# A nanobody against a Mucilaginibacter YCII-related protein

The starting design is a 124-residue nanobody (VHH) that sets CDR1 and CDR3 against helices and strands of a YCII-related domain-containing protein from Mucilaginibacter. All structures and binding outcomes here are computed, and none is measured.

Target sequence: MTKYIILVREPDGRADRPTEEQQSTHRANWNKWFEKHGPTGNFLGGSALSLNGKIIKGPDAEVIDGIHKVGAEIVGGYLLIQAENMDKAVEMAREIPVFEVDGYLEVRELQVTG

Starting design: QVQLQESGGGLVQPGGSLRLSCAASGRTYKFLIDGWFRQAPGKGREFVASISYSDGSTDYTDSVKGRFTISRDNAKNTMYLQMNNLKPEDTATYYCARGWAFFSRRLDKDANHWGQGTQVTVSS

Numbering runs sequentially along each chain and follows no antibody scheme. In CDR3, binder F102 lies between target helix residues W30 and F34 and strand residues G46, S47, A48 and L79, making a backbone-to-backbone hydrogen bond with A48. Binder F103 rests on target R27 and W30, and binder W100 on target F34 and G38. Binder D108, D110, N112 and H113 add polar contacts along target S24, R27, N31 and E35. In CDR1, binder Y29 meets target P39, and binder F31 covers target F43, L44 and G45.

Each candidate is built on the template, the best design so far, and compared with it. Substitutions always name binder residues.

## The CDR3 aromatics and the target strand

If F102W and D108W go ahead together, the template is predicted to remain by far the better binder. The candidate has no reliable pose, so its contacts are unknown. Tryptophan may crowd the site of binder F102, and it cannot reproduce the salt bridge from binder D108 to target R27, but the two effects cannot be separated.

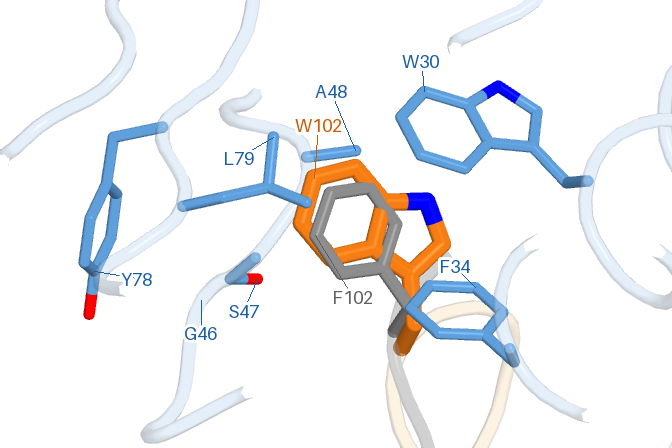
F102W with the old side chain in gray, the new one in orange, and target residues including W30, F34, A48 and L79 in blue. Only one of the repeated predictions is pictured each time, with dashes for its possible hydrogen bonds; the discussion ignores those that don't recur across predictions.

The F103L variant loses predicted affinity. Leucine still touches target W30 but no longer reaches target R27, and neighboring binder F102 loses its packing and backbone hydrogen bond with target A48. The ring at 103 may help seat this stretch of the loop.

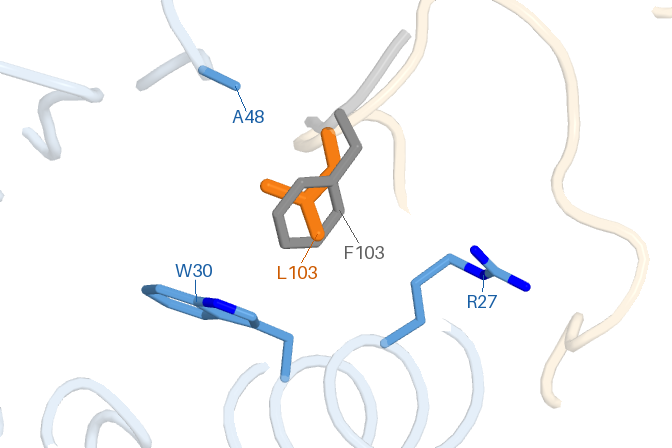
F103L beside target R27, W30 and A48.

On this prediction, F31Q would make binding much stronger. Phenylalanine only lies against target F43, L44 and G45, whereas glutamine hydrogen bonds to the backbone of F43 and L44 while still touching F43 and G45. An amide plausibly satisfies backbone groups that a ring can only cover. Elsewhere, binder W100 gains contact with target E35 and P39, and binder N112 loses its hydrogen bond to E35. F31Q enters the template.

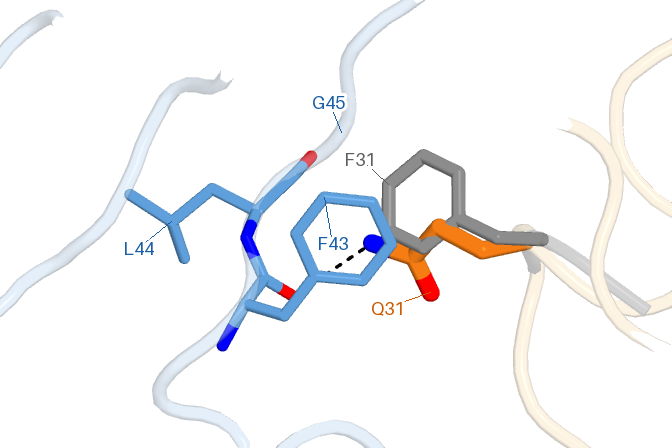
F31Q beside target F43, L44 and G45.

Note that F103L, now made on the Q31 template, is expected to weaken the complex. This time leucine keeps contact with both target R27 and W30, so lost partners do not explain the result. A flat ring may simply fit arginine and tryptophan better than a branched side chain does.

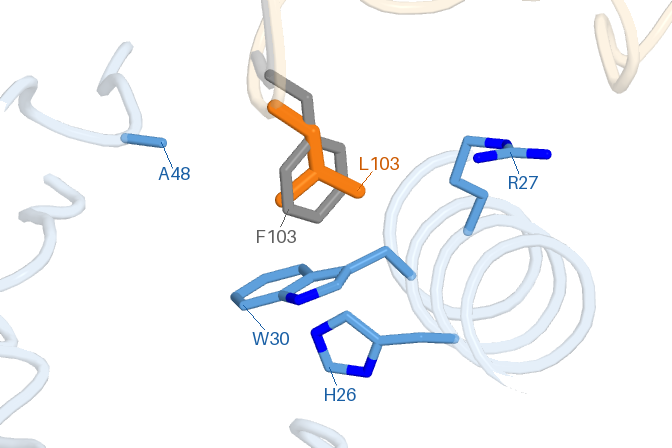
F103L with target H26, R27, W30 and A48.

F102V makes predicted binding much weaker. Valine touches target F34, F43 and G46 but gives up W30, S47, A48 and L79, along with the backbone hydrogen bond. Binder F103 leaves target R27 and picks up target F34, S47 and A48. Valine appears too short to span helix and strand, and its neighbor's shift does not compensate.

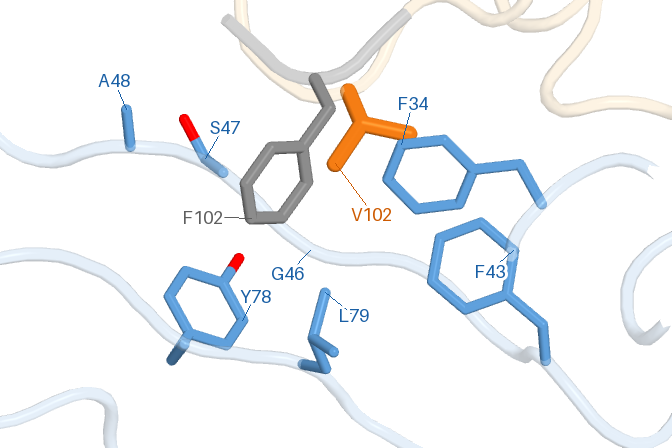
F102V among target residues including F34, F43, G46 and A48.

## Along the target's helical face

If F102N and N112K both go ahead, the template is expected to bind far better than the candidate. No dependable pose emerges. Asparagine removes the aromatic surface at binder 102, while lysine puts a long, charged side chain where binder N112 meets target N31 and E35. Either could contribute.

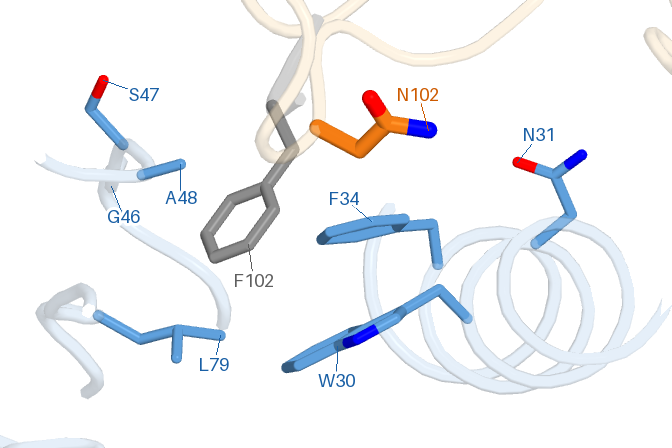
F102N among target residues including W30, N31, F34 and L79.

The D110H variant roughly keeps its predicted affinity. Histidine preserves the packing and hydrogen bond with target S24 and the backbone hydrogen bond to target N31, but drops the salt bridge to target R27. Binder W100 loses contact with target E35, while binder K109 no longer sits near the like charge of target R27. These losses and the relieved repulsion may cancel, and the template keeps D110.

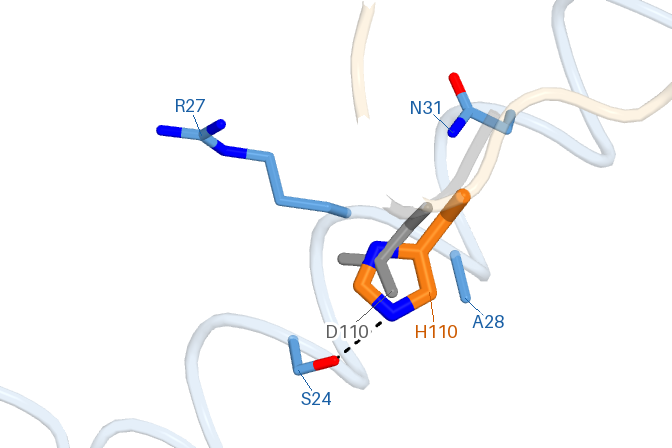
D110H with target S24, R27, A28 and N31.

On this prediction, F103P would make binding much weaker. The binder can no longer be placed with confidence. Proline removes the ring that lies on target R27 and W30 and also restricts the backbone, which may distort the loop beside binder F102.

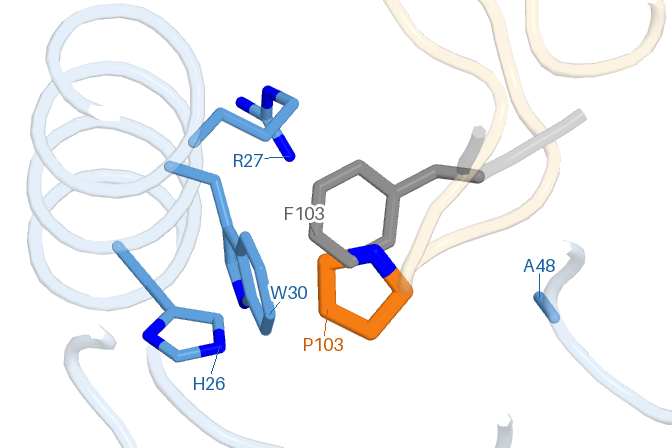
F103P beside target H26, R27, W30 and A48.

Note that Y29R with N112L is expected to weaken the complex. Arginine trades tyrosine's packing against target P39 for a hydrogen bond to that residue's backbone. Leucine keeps asparagine's contacts with target N31 and E35 but offers them no polar group. Binder F103 gains target A48 and binder K109 moves clear of target R27, while binder W100 loses target E35. The cost could come from either substitution, and neither is kept.

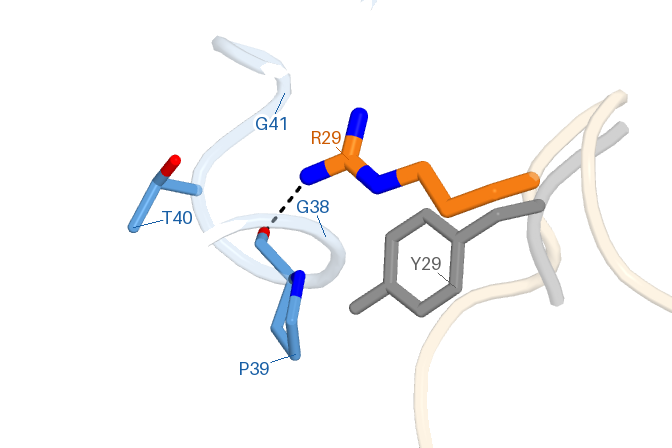
Y29R near target G38, P39, T40 and G41.

A111Y makes predicted binding stronger. Neither alanine nor tyrosine holds a steady contact with the target, so the effect is probably indirect, perhaps through the shape of CDR3. Binder F103 gains target A48, binder N112 regains its hydrogen bond to target E35, and binder K109 packs against target R27 without the close approach of like charges. The binder gives up the D108 salt bridge to target R27 and the D110 hydrogen bond to target S24. A111Y joins F31Q in the template.

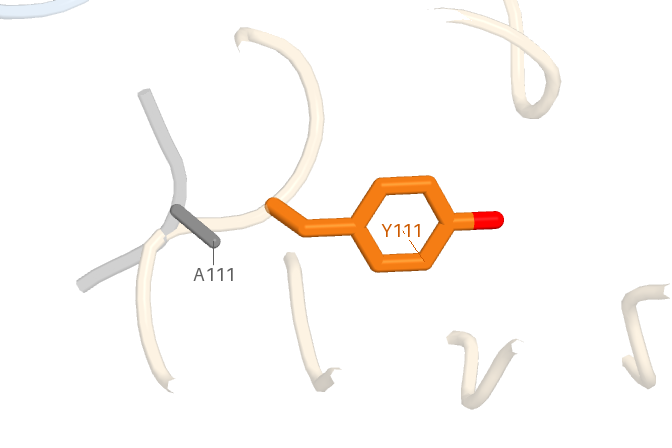
A111Y, with no target residue close enough to be drawn.

## CDR1 and CDR3 across helix and strand

If Q31V goes ahead, the template is predicted to stay the better binder. Valine still lies against target F43 and L44, but its side chain cannot hydrogen bond to their backbone. This points to those bonds as glutamine's advantage.

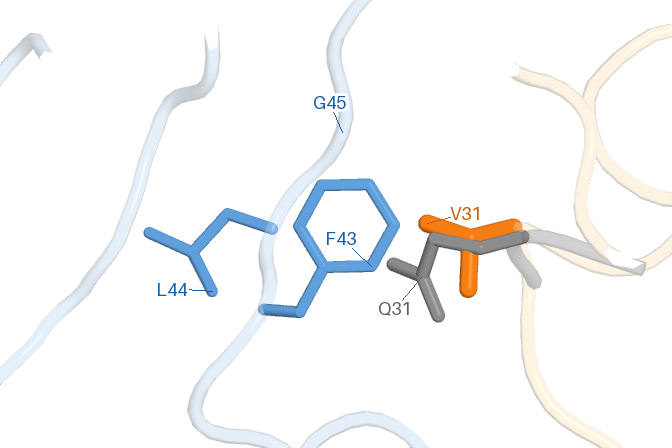
Q31V beside target F43, L44 and G45.

The variant carrying R27G and F102R loses much of its predicted affinity. It yields no trustworthy pose. In the template, binder R27 only grazes target P39, whereas binder F102 fills a largely nonpolar site. A charge in that site is the likelier problem, though glycine could also loosen CDR1.

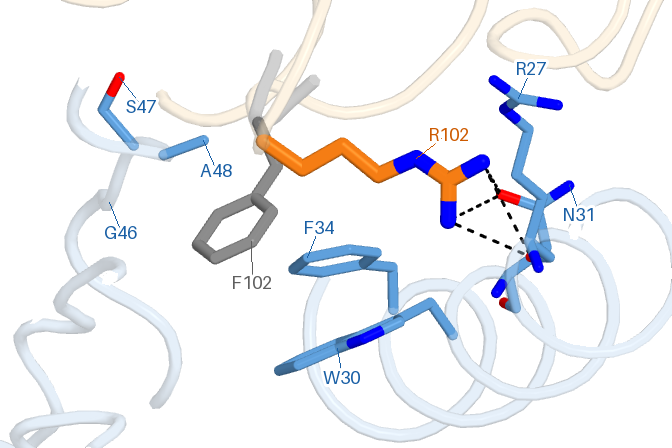
F102R among target residues including R27, W30, F34 and A48.

On this prediction, F103I would weaken binding greatly. Isoleucine retains target R27 and W30, but both it and binder F102 lose their packing against target A48. Binder W100 also loses its packing and hydrogen bond with target E35. New contacts from binder Y29 to the target P39 backbone and from binder K109 to target S24 do not make up the difference. Branching next to the backbone may suit this loop even less than leucine's shape does.

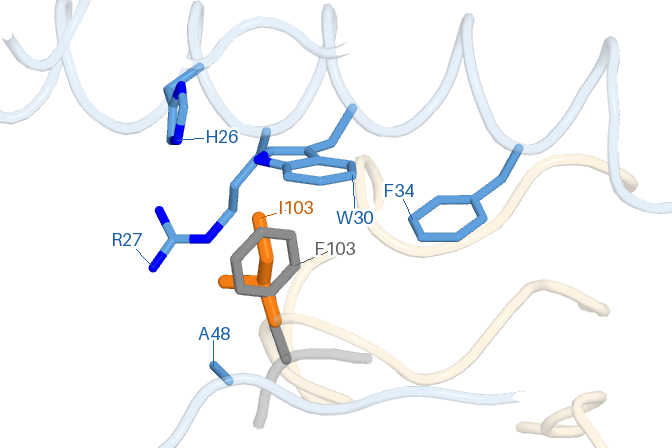
F103I with target H26, R27, W30, F34 and A48.

Note that Q31F, which restores the starting residue, is expected to weaken the complex. The ring covers target F43, L44 and G45, but the hydrogen bonds to the backbone disappear, and the charges of binder K109 and target R27 draw close again. Broader packing seems a poor exchange for polar pairing here.

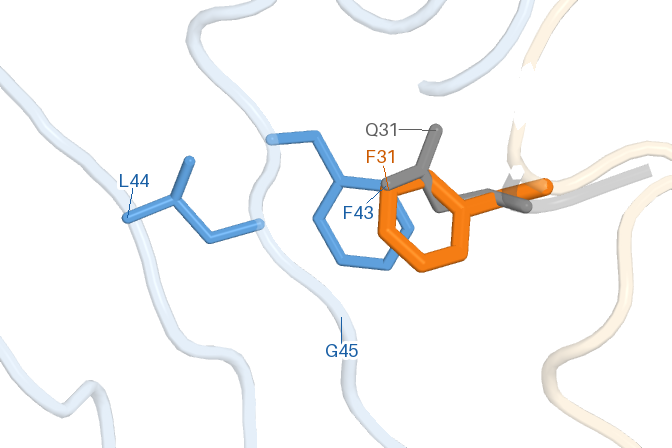
Q31F against target F43, L44 and G45.

R27D and N112T together make predicted binding stronger. Binder position 27 goes from brushing target P39 to having no steady contact. Threonine, like asparagine, touches target N31 and E35 and hydrogen bonds to E35. The contacts do not explain the gain, and neither substitution can be credited alone. Both enter the template.

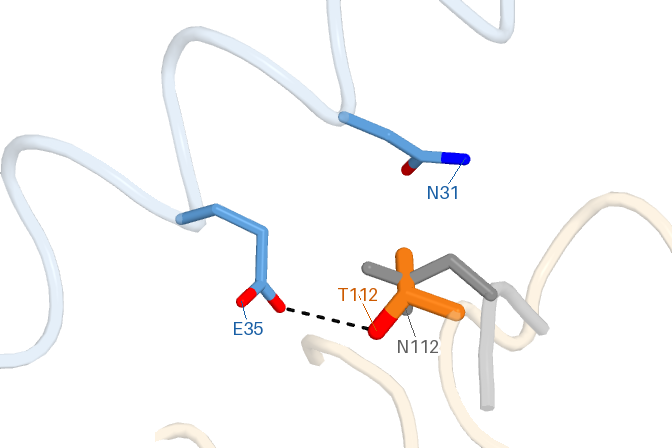
N112T beside target N31 and E35.

If Q31I and D110E go ahead together, the template is expected to be much the better binder. Isoleucine loses glutamine's hydrogen bonds and packing with target F43 and L44. Glutamate keeps the salt bridge to target R27 and adds packing there, which binder K109 loses. Binder W100 exchanges target P39 for target F43. The other substitutions at binder 31 suggest that Q31I is costly, but D110E may share in the loss.

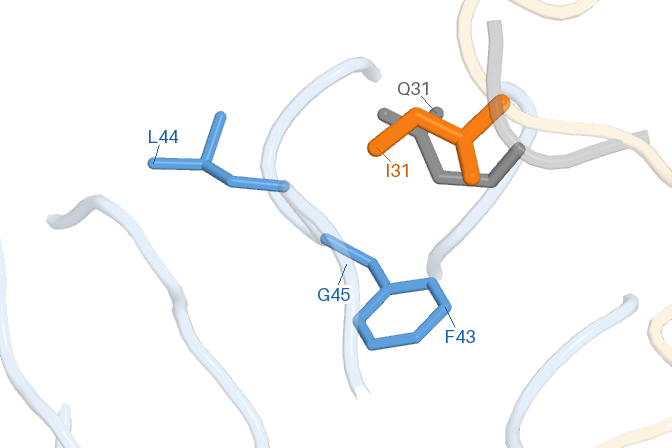
Q31I near target F43, L44 and G45.

The variant with F102W alone shows a large loss of predicted affinity. Tryptophan keeps all of phenylalanine's contacts, including the backbone hydrogen bond with target A48, and adds target G77 and Y78. The contacts alone do not account for the loss. The larger ring may fit only with strain.

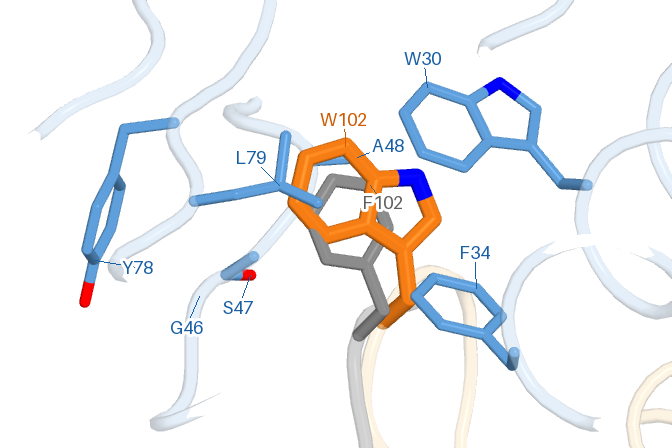
F102W among target residues including W30, F34, A48, Y78 and L79.

## The interface as a whole

The best design carries R27D, F31Q, A111Y and N112T. Its interface is modelled with confidence, and it is predicted to bind far better than the starting design.

Final design: QVQLQESGGGLVQPGGSLRLSCAASGDTYKQLIDGWFRQAPGKGREFVASISYSDGSTDYTDSVKGRFTISRDNAKNTMYLQMNNLKPEDTATYYCARGWAFFSRRLDKDYTHWGQGTQVTVSS

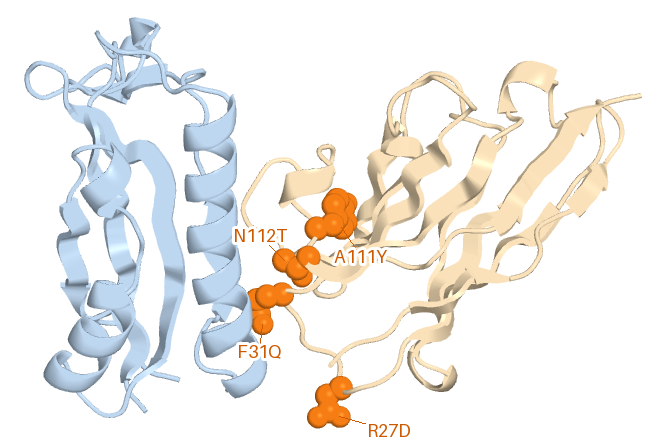
The whole final complex, with the target in pale blue, the binder in pale orange, and side chains that differ from the start as orange spheres.

The predictions favor an aromatic core with polar edges. Binder 102 does best as phenylalanine, spanning target W30, F34 and the strand around A48. Binder 103 also favors phenylalanine, against target R27 and W30. At binder 31, glutamine is preferred, apparently because it hydrogen bonds to the backbone of target F43 and L44.

Around these positions, binder Y29 and W100 cover target P39, binder D110 pairs with target R27, and binder W100, T112 and H113 hydrogen bond to target E35. Of these, only D110 is varied alone, and it tolerates histidine. Tyrosine at binder 111 is favored despite having no steady target contact, and binder D27 and T112 are supported only as a pair.

The predictions argue against shrinking or enlarging the side chain at binder 102, placing aliphatic residues or proline at 103, and replacing the amide at 31 with a hydrophobic group, even when the substitution touches more of the target.